Nanobody mutants against human CPXM1

The target is human probable carboxypeptidase X1 (CPXM1): TGCPPLGLESLRVSDSRLEASSSQSFGLGPHRGRLNIQSGLEDGDLYDGAWCAEEQDADPWFQVDAGHPTRFSGVITQGRNSVWRYDWVTSYKVQFSNDSRTWWGSRNHSSGMDAVFPANSDPETPVLNLLPEPQVARFIRLLPQTWLQGGAPCLRAEILAC

The starting nanobody, numbered sequentially like the target: EVQLLESGGGEVQPGGSLRLSCAASGFTFSSYAISWYRQAPGKQREWVSTIYSGGKTNYAESVKGRFTISRDNAKNTLYLQMSSLRAEDTAVYYCARHGSTSGSYAFDYWGQGTLVTVKP

The two are predicted to dock like this:
Amino acid sequence: TGCPPLGLESLRVSDSRLEASSSQSFGLGPHRGRLNIQSGLEDGDLYDGAWCAEEQDADPWFQVDAGHPTRFSGVITQGRNSVWRYDWVTSYKVQFSNDSRTWWGSRNHSSGMDAVFPANSDPETPVLNLLPEPQVARFIRLLPQTWLQGGAPCLRAEILAC
Amino acid sequence: EVQLLESGGGEVQPGGSLRLSCAASGFTFSSYAISWYRQAPGKQREWVSTIYSGGKTNYAESVKGRFTISRDNAKNTLYLQMSSLRAEDTAVYYCARHGSTSGSYAFDYWGQGTLVTVKP
Repeated sequence: TGCPPLGLESLRVSDSRLEASSSQSFGLGPHRGRLNIQSGLEDGDLYDGAWCAEEQDADPWFQVDAGHPTRFSGVITQGRNSVWRYDWVTSYKVQFSNDSRTWWGSRNHSSGMDAVFPANSDPETPVLNLLPEPQVARFIRLLPQTWLQGGAPCLRAEILAC
Repeated sequence: EVQLLESGGGEVQPGGSLRLSCAASGFTFSSYAISWYRQAPGKQREWVSTIYSGGKTNYAESVKGRFTISRDNAKNTLYLQMSSLRAEDTAVYYCARHGSTSGSYAFDYWGQGTLVTVKP
């Protein structure tokens, strides 16, 4: 069997362990970047169904602190669940760290360059990417590279870890 | 540059029909919820109808059964088909893009409006 979910969807990973480079609003903050999270159903709800970076953020990232050294093996992403606006990331890179200061990337063995993972093409369908090699680290970042034209980098995620 | 341009307003007799259009440019039209609002002289702006990014529609109670919102994503155009018009429907009608995230009242872009006058 594959590695189990770290716990973004299940809330085992608390909100305090999720950070991001920026957020469009509190209702699109990193605490909303959890796989299968749903937007509010009424016009007055303040919580939407994704993390979304600011449109002006030149280097967007979404970060998970596993709290201890963890073997990361894969990433599942979805786009933005919303009644207001569809958005989704179409490709991303992955980085790891032990101290949240020094980072290294998941590598494409063929090219020797950082791997670029294909992501989503619609708001809901989850896309799994297994890492070329599992990495042991405390922190993992998803770094959107491309996203829906004219939109913003928005995602929900789950991390697979053993 | 985001632009919304309403058209199709005019004078009409009670019981008549009009179709309003809102031409959109400068953004990915199909990805946004878009609404019609109206404002009669001396009154607050009133929500009329919304078509959501997934195509679901919703209407204010005062217009249900008389107004139909629709969109043509290939033409980047929002429509409001109004029928059985009444004097109370006289207002300037605006289309608005929902640019803020969930729960925000503020819309990030509005059109200039088109006047509908229902004459006795």

All structures and binding effects here, however believable, are computed predictions rather than measurements.

What is the verdict on S100Y, in the nanobody's CDR3 loop?

Prediction: Neutral, with binding as poor as before. Neither the starting design nor the mutant can be placed reliably on the target, so there are no contacts to compare. The starting design remains the current lead.

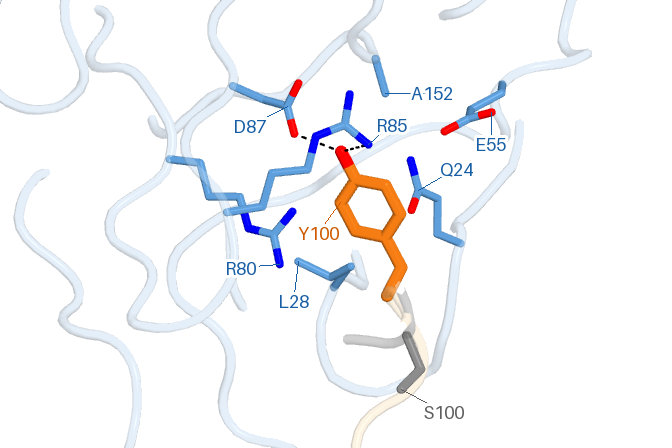
S100Y, with the old side chain gray, the new one orange, and target residues including Gln24, Arg80 and Arg85 blue. Dashes in these pictures mark polar contacts in a single prediction; the description keeps to bonds found in a majority of the models.

Is the CDR1 mutant S31N worth synthesizing for tighter binding?

Prediction: Probably not; binding looks equally poor, and the binding mode is still uncertain. The change is nevertheless carried forward, making this mutant the current lead.

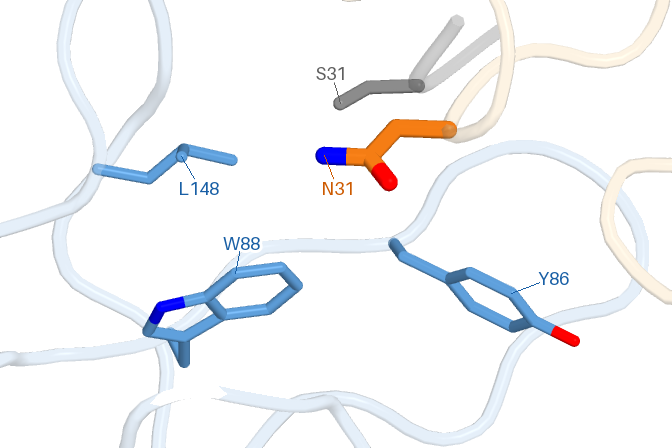
S31N with target Tyr86, Trp88 and Leu148.

Is it true that G99D, in CDR3, would impair recognition?

Prediction: Not true; recognition stays at the same low level. Replacing flexible glycine with acidic aspartate yields no dependable complex, and the change is dropped.

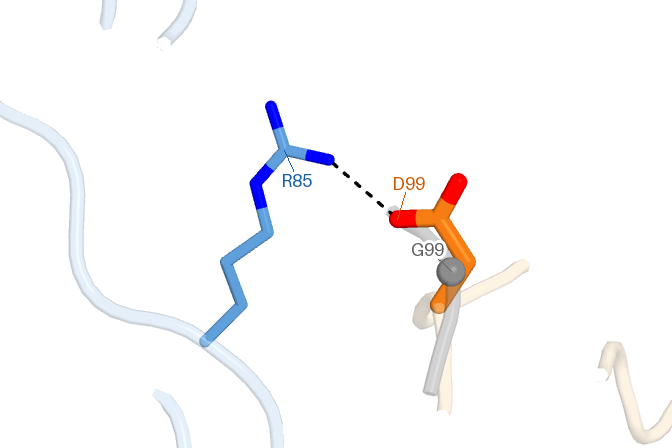
G99D with target Arg85.

What is the verdict on S53R in CDR2 together with S100W in CDR3?

Prediction: Neutral, with no gain in binding. Two much larger side chains still leave the nanobody without a clear site, and neither is kept.

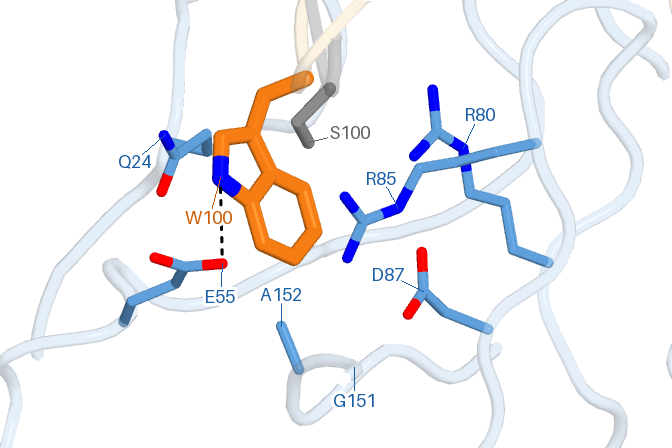
S100W with target residues including Gln24, Glu55 and Arg85.

Is a mutant combining S100Y, A106L and F107Y worth making for tighter binding?

Prediction: Probably not; it looks as weak as the current lead. The bulkier CDR3 does not settle where the nanobody sits, and all three changes are dropped.

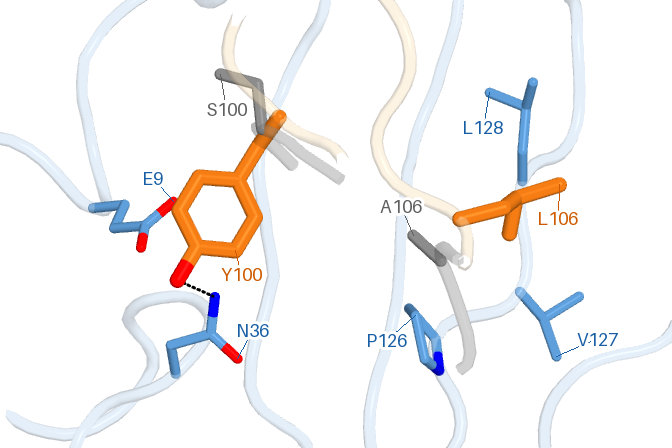
S100Y and A106L, with the old binder laid onto the new pose and target residues including Asn36, Pro126 and Leu128.

Would N31H in CDR1, paired with S100Y in CDR3, impair recognition?

Prediction: No, recognition remains just as poor. The placement is again too uncertain to interpret, and the current lead still carries only S31N.

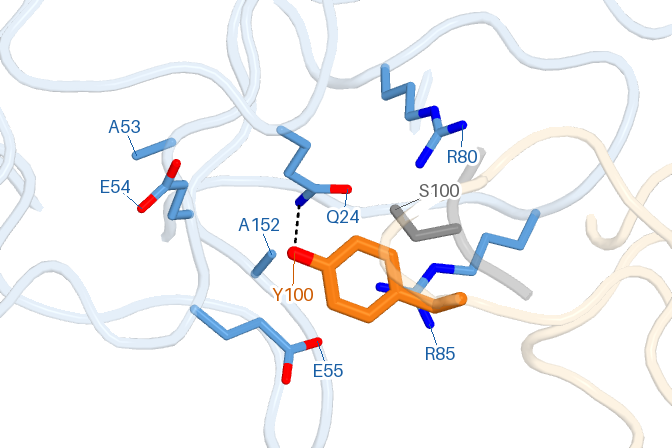
S100Y with target residues including Ala53, Glu55 and Arg85.

What is the verdict on T50R, in CDR2?

Prediction: Favourable; binding is expected to improve. With Thr50 the nanobody has no well-defined position, whereas Arg50 forms a salt bridge with target Asp43 and lies against target Trp84. Arginine probably suits this spot because its long side chain ends in a flat, positive group that can both pair with a carboxylate and rest on an aromatic ring. T50R joins S31N in the current lead.

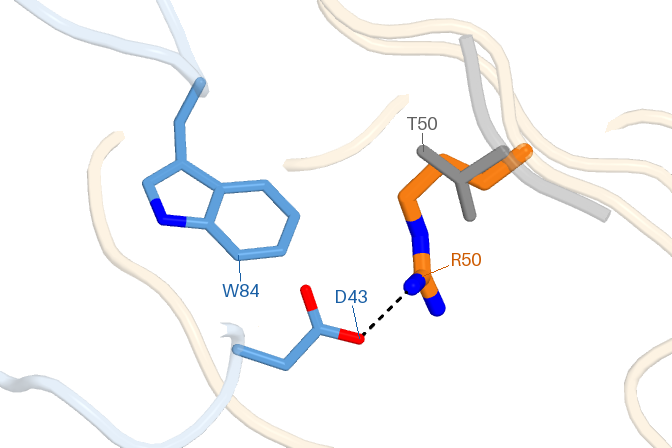
T50R with target Asp43 and Trp84.

If tighter binding is the goal, is N31H in CDR1 plus N58K in CDR2 worth synthesizing?

Prediction: Probably not; binding looks about the same. Like Asn31, His31 rests against target Tyr86 and shares a backbone hydrogen bond with it, but it also reaches target Trp88 and Leu148. Asn58 only grazes target Asp43, while Lys58 forms a salt bridge with it. Hydrogen bonds shift elsewhere in CDR2, and the new contacts bring no net benefit. Neither change is kept.

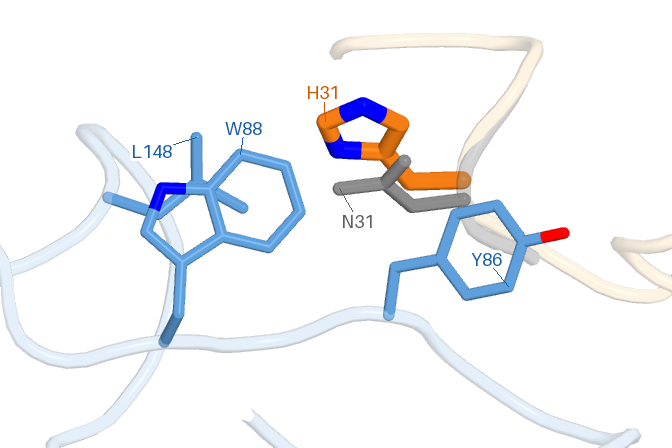
N31H with target Tyr86, Trp88 and Leu148.

Is it true that N31H alone would impair recognition?

Prediction: True, recognition is expected to suffer. His31 again preserves the contacts of Asn31 with target Tyr86 and adds target Trp88 and Leu148, and CDR3 gains contacts too, so the contacts do not explain the decline. Lys58 may have offset a cost of histidine in the preceding mutant. The current lead keeps Asn31.

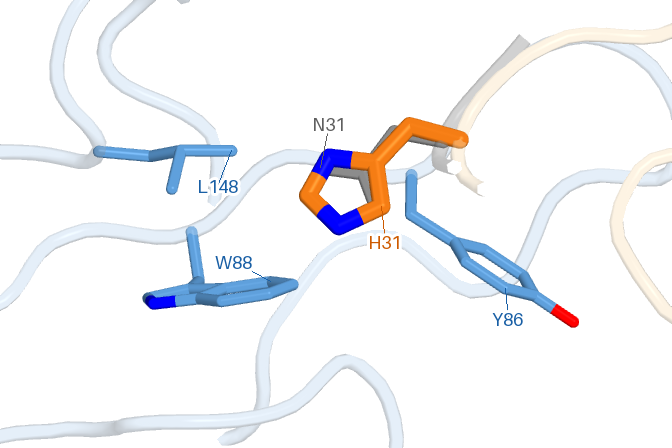
N31H as a single change, with target Tyr86, Trp88 and Leu148.

What is the verdict on S100W, in CDR3 of the current lead?

Prediction: Probably unfavourable, with weaker binding likely. Ser100 hydrogen-bonds through its side chain to target Gln24 and Arg80. Trp100 gives up those bonds, keeps the one from its backbone to Arg80, bonds to target Glu55 and covers a broad patch including target Leu28, Cys52, Arg85 and Ala152. Elsewhere, nanobody Gly54 loses a hydrogen bond to target Tyr86. The large indole may fit too awkwardly to repay the lost bonds, and it is not kept.

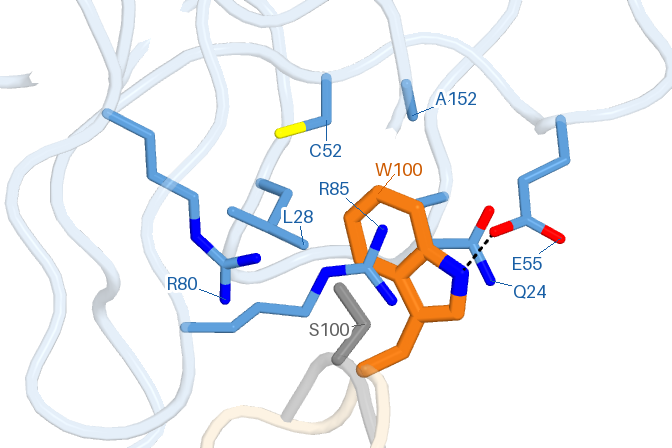
S100W with target residues including Gln24, Leu28, Glu55 and Arg80.

Is S53W in CDR2 with S102L in CDR3 worth making for tighter binding?

Prediction: No, it is expected to bind far worse. In the current lead, Ser53 hydrogen-bonds to the backbone of target Ser82 and Val83 and touches Tyr86, while Ser102 just brushes target Asp45, Leu46 and Trp84. The mutant can no longer be placed with confidence. Tryptophan is plausibly too large to sit so near the target's backbone, although Leu102 may share the blame. Both changes are dropped.

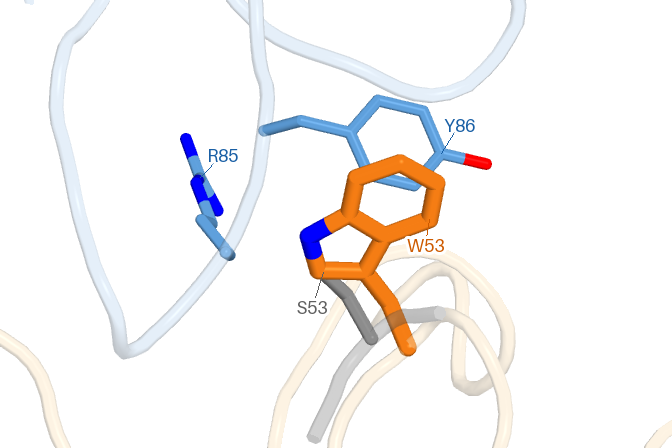
S53W, with the old binder laid onto the new pose, beside target Arg85 and Tyr86.

Would S53T in CDR2, with S100Y and F107Y in CDR3, impair recognition?

Prediction: No, recognition is expected to improve greatly. Thr53 retains serine's hydrogen bonds to the backbone of target Ser82 and Val83 and, with an extra methyl group, extends its packing from target Tyr86 to Val83, Trp84 and Arg85. Tyr100 trades serine's side-chain bonds for one to the backbone of target Ala53, keeps its own backbone bond to target Arg80, and lies against target Gln24, Cys52 through Glu55, Arg85 and Ala152. Neither Phe107 nor Tyr107 makes lasting contact with the target.

The contacts suggest that positions 53 and 100 add packing while staying hydrogen-bonded, but no single change can be credited. S100Y does not help the earlier mutants lacking Arg50, so any benefit may need an already anchored interface. All three changes enter the current lead.

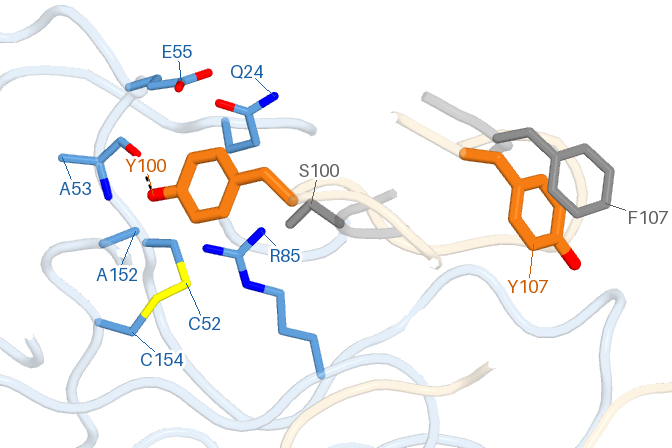
S100Y and F107Y with target residues including Gln24, Ala53, Glu55 and Arg85.

What is the verdict on T101P with S104K, both in CDR3?

Prediction: Strongly unfavourable, with far weaker binding expected. Thr101 hydrogen-bonds to target Gln24, whereas Pro101 only rests against Gln24 and Ser25. Lys104 keeps serine's contact with target Trp84 and adds a bond to the backbone of target Asp43. Despite some new bonds elsewhere, nanobody Tyr52 loses its bond to Asp43, and Thr53 loses its bond to target Ser82 and its packing against Val83. Proline may distort the loop, or lysine may crowd CDR2; the pair cannot separate these explanations. Neither change is kept.

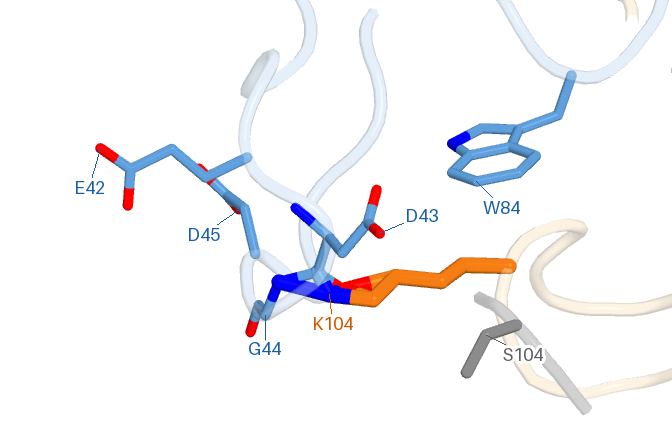
S104K with target residues including Asp43, Gly44 and Trp84.

Is N58K alone, in CDR2, worth synthesizing for tighter binding?

Prediction: Probably not; binding looks essentially unchanged. The hydrogen bond from Asn58 to target Asp43 becomes a salt bridge, while nanobody Tyr100 swaps its bond to target Ala53 for bonds to Glu55 and Arg85. Since nanobody Arg50 already pairs with Asp43, another positive charge may add little. Asn58 stays.

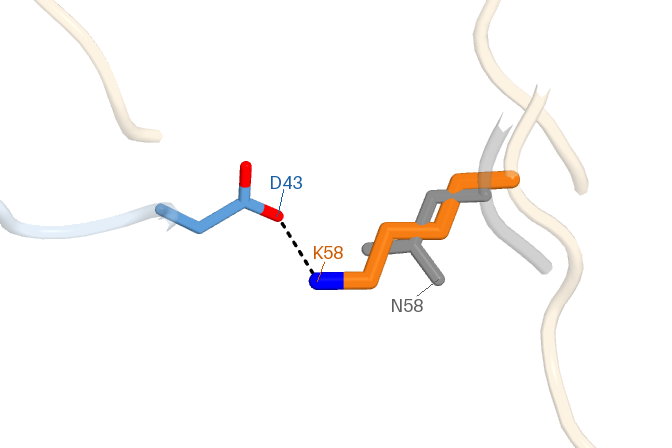
N58K with target Asp43.

The best design overall carries S31N, T50R, S53T, S100Y and F107Y. It is predicted to bind far better than the start, with moderate confidence in the modelled interface.

Its sequence is: EVQLLESGGGEVQPGGSLRLSCAASGFTFSNYAISWYRQAPGKQREWVSRIYTGGKTNYAESVKGRFTISRDNAKNTLYLQMSSLRAEDTAVYYCARHGYTSGSYAYDYWGQGTLVTVKP

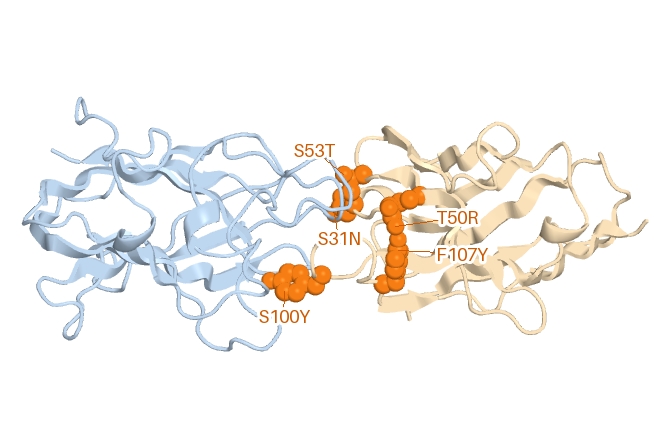
The whole final complex, with the target pale blue, the nanobody pale orange and side chains that differ from the start as orange spheres.

The predictions favour a nanobody that surrounds the target loop from Ser82 to Tyr86. Nanobody Ala33, Arg50, Tyr52, His98, Ser102 and Ser104 gather around target Trp84, while Asn31, Ala33 and Thr53 hydrogen-bond to the loop's backbone. The clearest single preference is arginine at position 50, pairing with target Asp43 alongside nanobody Tyr52 and Asn58. The favoured combination also has a small hydroxyl-bearing side chain at 53, tyrosine at 100, and small polar residues at 101 and 102 that bond to target Gln24 and Asp48.

The predictions argue against histidine alone at 31, the pairs S53W with S102L and T101P with S104K, and probably tryptophan at 100, while lysine at 58 offers no clear gain. Added contact is not enough in itself, and bulk appears most useful where the hydrogen bonds to the central target loop survive.